# Design review: a nanobody against a Streptomyces DUF3558 domain-containing protein

Target, the DUF3558 domain-containing protein (possibly a single domain of it): MATGCTSTSEPTGSSSSSSPGQQVKAVPIKTEGLTKGSVCKITLSEAQQKTLGVWKAEPMDGKGETSCYFSMTPDTANAAGYVVSLFENEEALLGTADATGASSTKAVPVSVKTRTAARQVMFGKTWKSSLVVDIGAGRFLYVERYSPMHVVTEQDLNSQALKVAEQVLANLEGKGNQGT

Starting nanobody: QVQLVESGGGLVQAGGSLRLSCAASGLTSDRAAFAWFRRAPGKEREFVAAILWFPGIAYYADSVKGRFTISRDHAKNTVSLQMNSLRPEDTAVYYCAANANFFLKDVDNEKDYRYWGQGTRVTVSA

Here is the predicted structure of the unmutated complex.
Amino acid sequence: MATGCTSTSEPTGSSSSSSPGQQVKAVPIKTEGLTKGSVCKITLSEAQQKTLGVWKAEPMDGKGETSCYFSMTPDTANAAGYVVSLFENEEALLGTADATGASSTKAVPVSVKTRTAARQVMFGKTWKSSLVVDIGAGRFLYVERYSPMHVVTEQDLNSQALKVAEQVLANLEGKGNQGT
Amino acid sequence: QVQLVESGGGLVQAGGSLRLSCAASGLTSDRAAFAWFRRAPGKEREFVAAILWFPGIAYYADSVKGRFTISRDHAKNTVSLQMNSLRPEDTAVYYCAANANFFLKDVDNEKDYRYWGQGTRVTVSA
């Protein structure tokens, strides 16, 4: 009952799209202005971070990657939070995933705000739900919700990851498409 | 090239404490993960603890939770394992392991770690 209404898609695409237009390619997101100094605030506003229970946001750079770790607790032994990463190309995404990007579960195709994406769920020492979203021009958005084992359900992990991915996309669509 | 060198092993009585250290060189990725594995005599190697170099998230095997603490020191490029309340069943050779990238991987799977130290022996006497 509760949920299959896909709580995550309710506020987003349905109000802004018409049925036949769902297959129109979404506008590529420009990421050139996203740096280590800006990524955490541009991907999630301070108000959004507070609502999500984020205790600390920490930016990181990698080769072809700019990321923010949004931690919900200072307890590193029982860590919970979100990771948001922007990859400049598929090679950076795959190289970050250590060769093949293989995981313990198969990726499931999904859509996020009309964009092509894939979901993976892992139930290891940390439970994780992640989305890799094609944001156009060969670039990718990665969003992960992570939690200690047995603290949240798989359904909650998935819906929370999706909601953050939708928020991040909306923020980037408002900022990244103003040009370079 | 990546090199891992363990130290701090030795003989200790049950209930005692020991601190292992793993000095890393040549590993420059913030997505790196470090782990300790151990092999007891006659047994398979098993996961003990892991830490993500950034932002420092730690993971523990159930058998050591609350007794062992993994930590990292950015300035010294080291990972340490503080082992308290040691038991005879903690007797093993302890190995430091690392990979430059742990994106989309499970931290307790030894096949996902590319670099290994040679091990340091810990003996816990009754």

The site spanned target strands bearing Met60, Glu65, Tyr69, Phe87 and Tyr142, a helical stretch at Leu93, and loops around Thr76, Asp98 and Lys125. The binder engaged it with all three CDRs and part of its framework. Numbering runs sequentially along each chain, without an antibody scheme.

All structures and binding outcomes here were computed, and none came from experiment. Each round edited the incumbent, the best binder design up to that point, and was judged against it.

## Round 1: Ala58 to Val

In CDR2, Ala58 made a backbone-to-backbone hydrogen bond with target Thr76. With valine there, predicted binding improved, and the variant became the incumbent. Val58 kept the bond and also packed against target Ala77, so the small branched side chain probably filled space that alanine had left open.

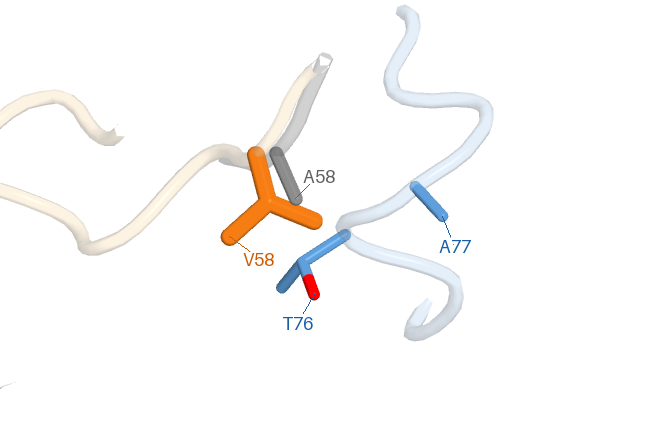
Ala58 to Val beside target Thr76 and Ala77, with the old side chain gray, the new one orange and target residues blue. Throughout, dashed lines are the polar contacts of just the one model drawn; the discussion ignores those that don't recur across predictions.

## Round 2: Arg31 to Asn

Arg31 in CDR1 lay against target Met60 and Glu65, forming a salt bridge with Glu65 and a hydrogen bond to Ser85. Asparagine made the modelled interaction far weaker, and the edit was dropped. The variant could not be placed reliably on the target. A short, neutral amide presumably lacked the reach and charge to pair with the glutamate.

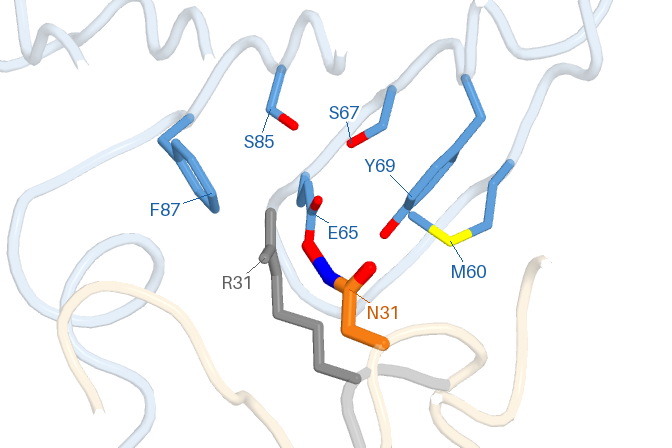
Arg31 to Asn, with target Met60, Glu65 and Ser85.

## Round 3: Gly56 to Asn and Asp112 to Leu

Gly56 in CDR2 only grazed target Thr76, as Asp112 in CDR3 did target Asp98 and Ser103. Together the edits were predicted to destabilize the complex greatly, so neither was kept. No dependable binding pose emerged. Such faint contacts did not explain the loss, and neither edit could be singled out.

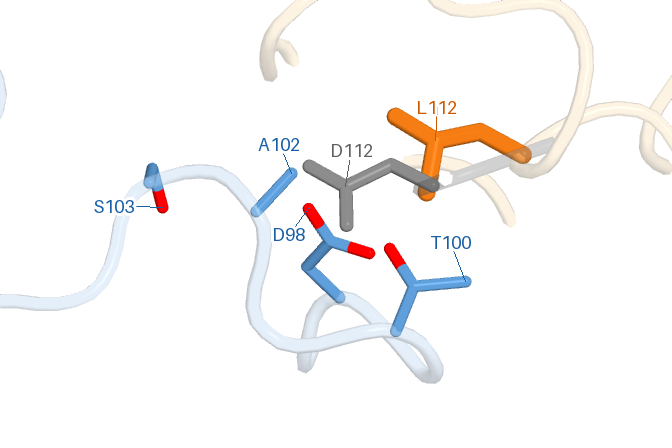
Asp112 to Leu, with target Asp98, Thr100, Ala102 and Ser103.

## Round 4: Arg114 to Ser

Arg114 in CDR3 rested on target Thr100. Predicted binding was essentially unchanged with serine, and the incumbent stayed. Ser114 had no persistent target contact, and binder Asp106 lost its packing on target Met122. Those contacts apparently contributed little in this design.

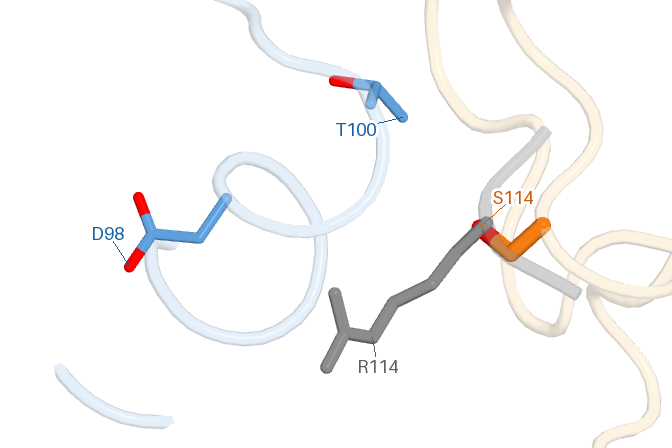
Arg114 to Ser near target Asp98 and Thr100.

## Round 5: Pro55 to Leu

Pro55 in CDR2 packed against target Tyr69. Leucine sharply reduced predicted binding, and proline was retained. The variant's placement was uncertain. Proline restricts the backbone, so it may have held CDR2 in a shape that suited the tyrosine, something the larger, more flexible leucine could not do.

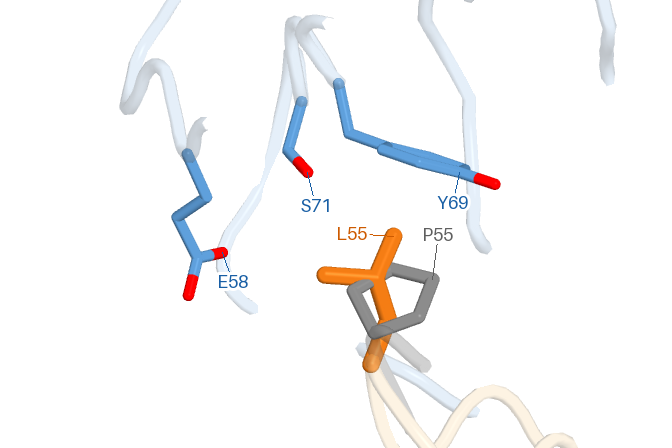
Pro55 to Leu, with target Glu58, Tyr69 and Ser71.

## Round 6: Arg31 to Phe

This edit put an aromatic ring in place of the arginine that touched target Met60, paired with Glu65 and hydrogen-bonded to Ser85. Predicted binding was much weaker, and Arg31 stayed. No trustworthy pose was found. Since neither a polar amide nor a bulky ring could substitute, the position probably needed a long, positively charged hydrogen-bond donor.

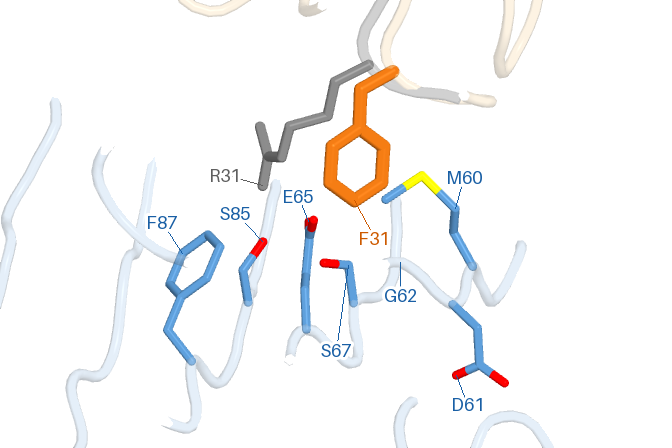
Arg31 to Phe, laid onto the earlier design's pose, with target Met60, Glu65, Ser85 and Phe87.

## Round 7: Val107 to Gln

Val107 in CDR3 leaned on target Lys125. The modelled interaction got weaker with glutamine, leaving the incumbent in place. Gln107 hydrogen-bonded to target Lys128 instead. That bond may not have repaid the cost of ordering a flexible side chain and stripping water from it.

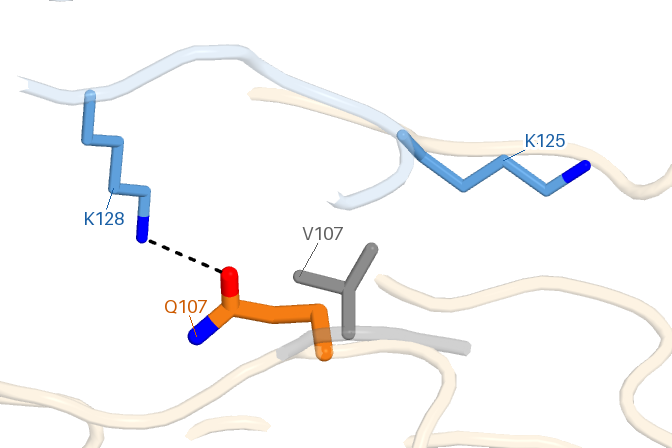
Val107 to Gln, with target Lys125 and Lys128.

## Round 8: Asp30 to Ser and Lys105 to Arg

Asp30 in CDR1 packed against target Met60, while Lys105 in CDR3 merely brushed target Asp98, Thr100, Ser103, Met122 and Lys128. The pair was predicted to stabilize the complex, and both edits were carried forward.

Ser30 still touched Met60, and Arg105 made a backbone hydrogen bond with Lys128. Binder Arg31 traded its bond to target Ser85 for bonds to the backbone of Ala92 and Leu93. Binder Phe102 gained packing on target Tyr69, while binder Val107 left target Lys125. The gain may have come from this broader resettling, and it could not be assigned to either edit.

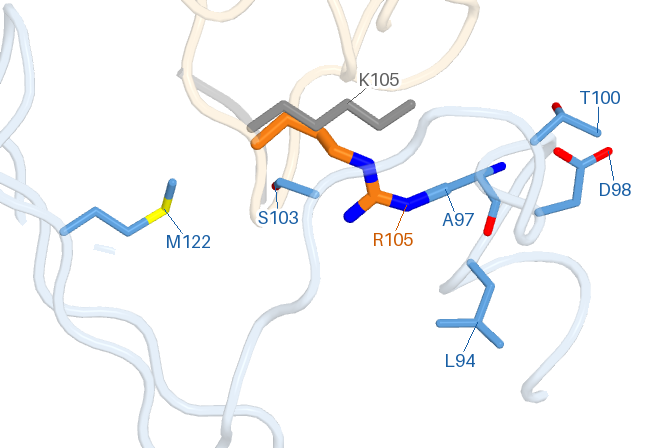
Lys105 to Arg, with target Asp98, Thr100, Ser103 and Met122.

## Round 9: Asp108 to Glu

Asp108 in CDR3 sat against target Lys125. Lengthening it to glutamate reduced predicted binding, and the edit was set aside. Glu108 kept the packing and added a salt bridge to Lys125, and binder Asn109 gained a hydrogen bond to target Ser103. However, binder Tyr59 came away from target Lys125 and Thr126, and binder Arg31 lost its bond to target Ala92. These losses seemingly outweighed the new charge pair.

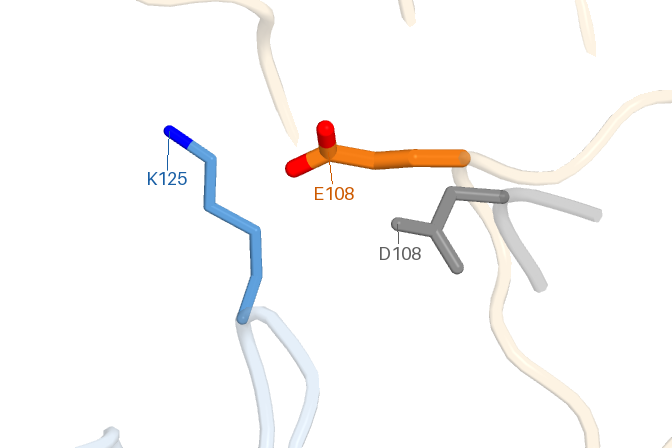
Asp108 to Glu beside target Lys125.

## Round 10: Gly56 to Thr and Asn101 to Phe

Gly56 lay at the fringe of target Thr76, and Asn101 in CDR3 hydrogen-bonded to the backbone of target Leu94. The modelled interaction became far weaker, and both edits were discarded. The variant had no well-defined pose. Phenylalanine's side chain cannot hydrogen-bond as asparagine's does, and threonine restricts a backbone that glycine leaves free, so either edit could have been responsible.

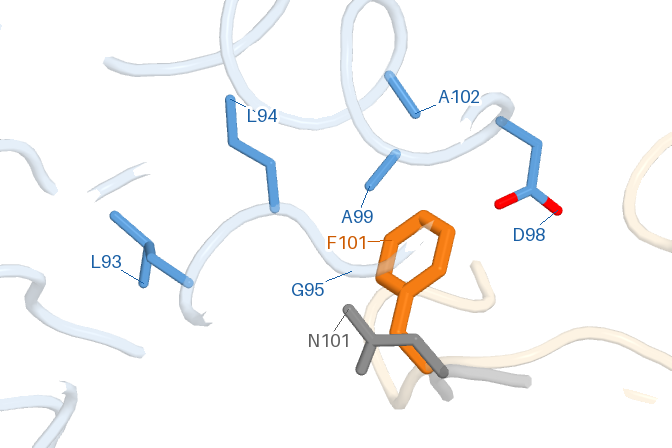
Asn101 to Phe, with target Leu93, Leu94, Gly95 and Asp98.

## Round 11: Val58 to Leu

Val58 held the backbone bond to target Thr76 and touched Ala77. Predicted binding was weaker with leucine, so valine remained. Leu58 preserved both contacts and added packing on Thr76, which left the loss without an obvious cause. Alongside round 1, this suggested a size or shape preference, with valine fitting better than either alanine or leucine.

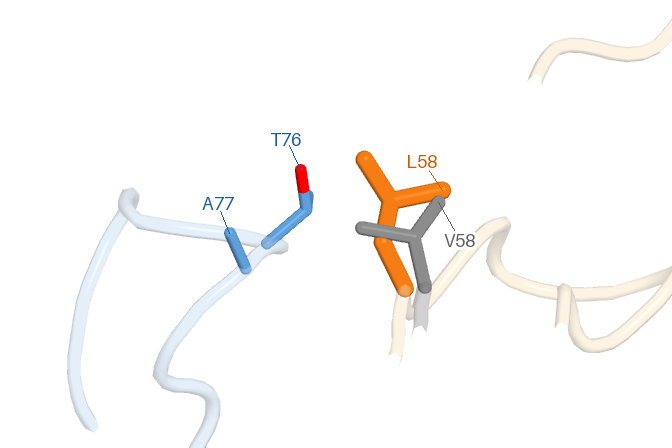
Val58 to Leu, with target Thr76 and Ala77.

## Round 12: Val58 to Ala and Asp108 to Tyr

Val58 engaged target Thr76 and Ala77, and Asp108 lay against target Lys125. A large drop in predicted binding followed, and the incumbent stood. The model could not settle on a placement. Alanine had already been less favorable at position 58, and tyrosine put bulk in place of a negative charge beside the lysine, but their shares of the loss were unresolved.

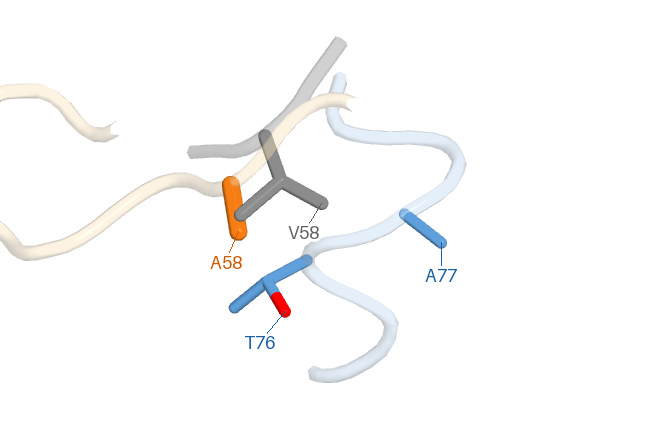
Val58 to Ala, with target Thr76 and Ala77.

## Round 13: Phe54 to Val

Phe54 in CDR2 covered target Glu58, Met60 and Tyr69. Valine was predicted to destabilize the complex severely and was not adopted. Val54 reached only Met60, and binder Tyr59 lost contact with target Lys125. New contacts from binder Ser30 to the target Asp61 backbone and from binder Phe103 to target Tyr69 did not compensate. A broad ring was probably needed to span this patch.

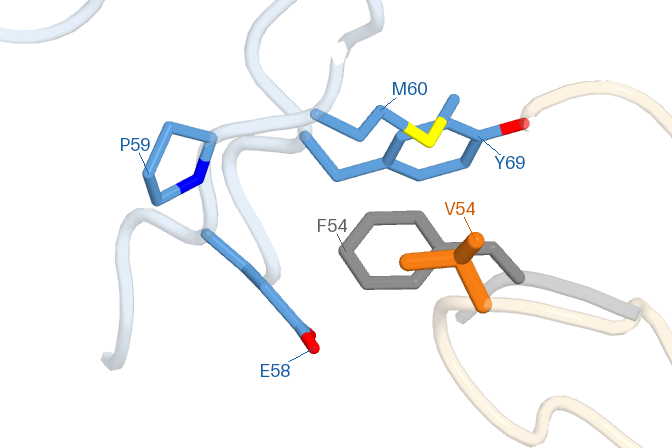
Phe54 to Val, with target Glu58, Pro59, Met60 and Tyr69.

## Round 14: Phe103 to Met and Asp112 to Leu

Phe103 in CDR3 nestled against target Val83, Phe87 and Tyr142, while Asp112 skimmed target Gly101 and Ala102. The modelled interaction weakened, and neither edit was kept.

The pose shifted, with Met103 touching only Tyr142 and Leu112 making no lasting contact. Binder Arg31 regained target Ser85 but lost its packing on Glu65 and its bonds to Ala92 and Leu93, while binder Asp108 formed a salt bridge with target Lys125. Lost aromatic packing was a plausible cause, though neither edit was tested alone.

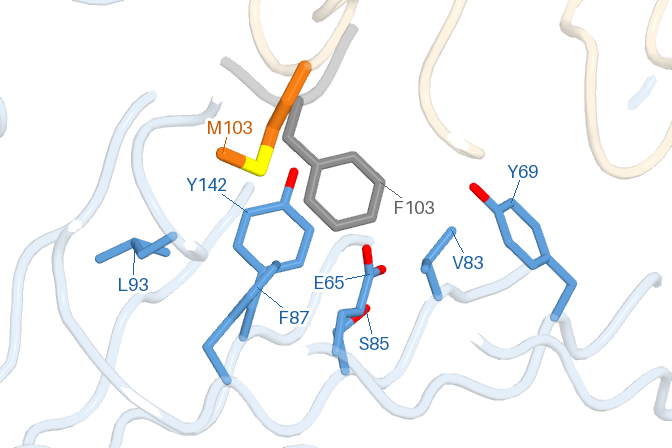
Phe103 to Met, with target Val83, Phe87 and Tyr142.

## Round 15: Phe102 to Tyr

Phe102 in CDR3 packed against target Tyr69. Adding a hydroxyl made the modelled interaction stronger, and this variant became the incumbent. Tyr102 hydrogen-bonded to Tyr69, and binder Leu104 gained packing on target Val132. Tyrosine likely suited the spot because it kept the ring while offering the target tyrosine a polar partner.

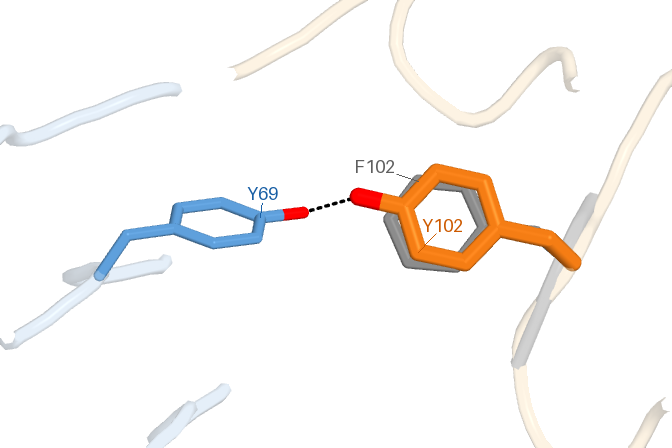
Phe102 to Tyr beside target Tyr69.

## Round 16: Leu104 to Asn

Leu104 in CDR3 contacted target Gln120, Val132 and Tyr142 and made a backbone hydrogen bond with Gln120. Predicted binding was greatly reduced with asparagine, so leucine stayed. Asn104 still touched Gln120 and hydrogen-bonded to it and to target Ser130, but lost Val132 and Tyr142. Among other changes, binder Asn101 lost a bond to the target Leu93 backbone. Polar contacts appeared to be a poor substitute for hydrophobic packing here.

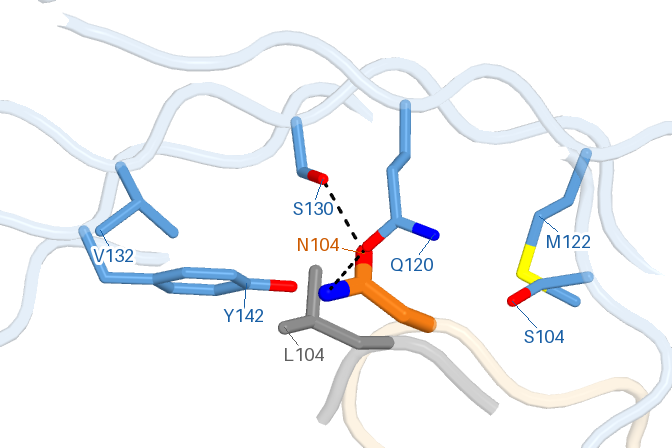
Leu104 to Asn, with target Gln120, Ser130, Val132 and Tyr142.

## Round 17: Tyr102 to Leu

Tyr102 was hydrogen-bonded to target Tyr69. Leucine left predicted binding far weaker, and tyrosine was retained. In a shifted pose, Leu102 packed against target Phe87, Ala97 and Tyr142. Binder Arg31 picked up target Ser85 and Tyr142 but lost its packing on Glu65 and Phe87 and its bond to Ala92. An aromatic ring at position 102 probably helped keep the binder aligned on target Tyr69.

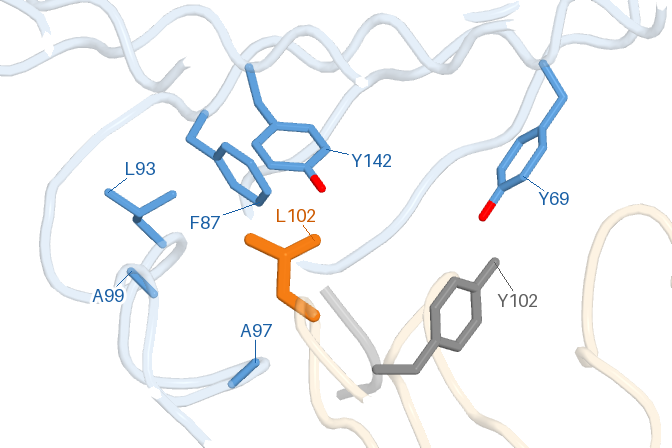
Tyr102 to Leu, with target Tyr69, Phe87, Ala97 and Tyr142.

## The resulting design

The best design came from round 15 and carried Asp30 to Ser, Ala58 to Val, Phe102 to Tyr and Lys105 to Arg. Its predicted binding was far stronger than the starting nanobody's, and its interface was modelled with confidence.

Final sequence: QVQLVESGGGLVQAGGSLRLSCAASGLTSSRAAFAWFRRAPGKEREFVAAILWFPGIVYYADSVKGRFTISRDHAKNTVSLQMNSLRPEDTAVYYCAANANYFLRDVDNEKDYRYWGQGTRVTVSA

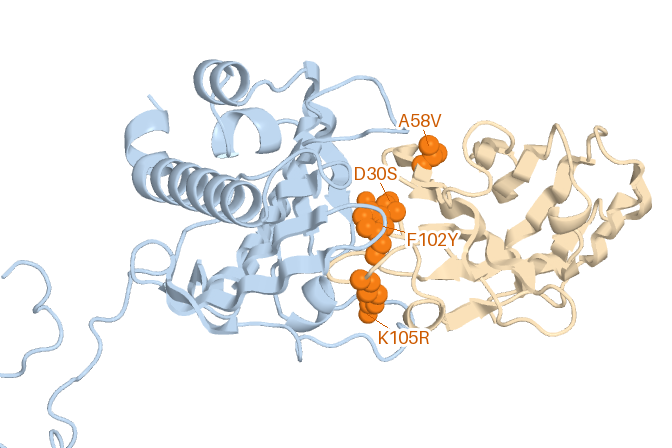
The whole final complex, with the target pale blue, the binder pale orange and side chains that differ from the start as orange spheres.

## What this target wants from a binder

The predictions favored aromatic and hydrophobic side chains against the target's strands: Phe54 over target Met60 and Tyr69, Pro55 and a hydrogen-bonding Tyr102 at that same tyrosine, and Leu104 against target Val132 and Tyr142. Binder Phe103 probably belonged in this group, although it was changed only in a paired edit.

They also favored a long positive side chain, Arg31, opposite target Glu65, and a compact Val58 beside target Thr76 and Ala77. Binder Ser30 and Arg105 were supported only as a pair. Near target Lys125, binder Val107 and Asp108 were preferred to longer polar replacements, while position 114 tolerated serine when tested.

On these predictions, the edits to avoid were those that removed Arg31 or Pro55, replaced the rings at 54 or 102 with aliphatic side chains, or made position 104 polar. Binder Gly56, Asn101 and Asp112 warranted caution, since every paired edit involving them reduced predicted binding. An added hydrogen bond or salt bridge did not help at positions 104, 107 or 108, where it came at the expense of existing packing.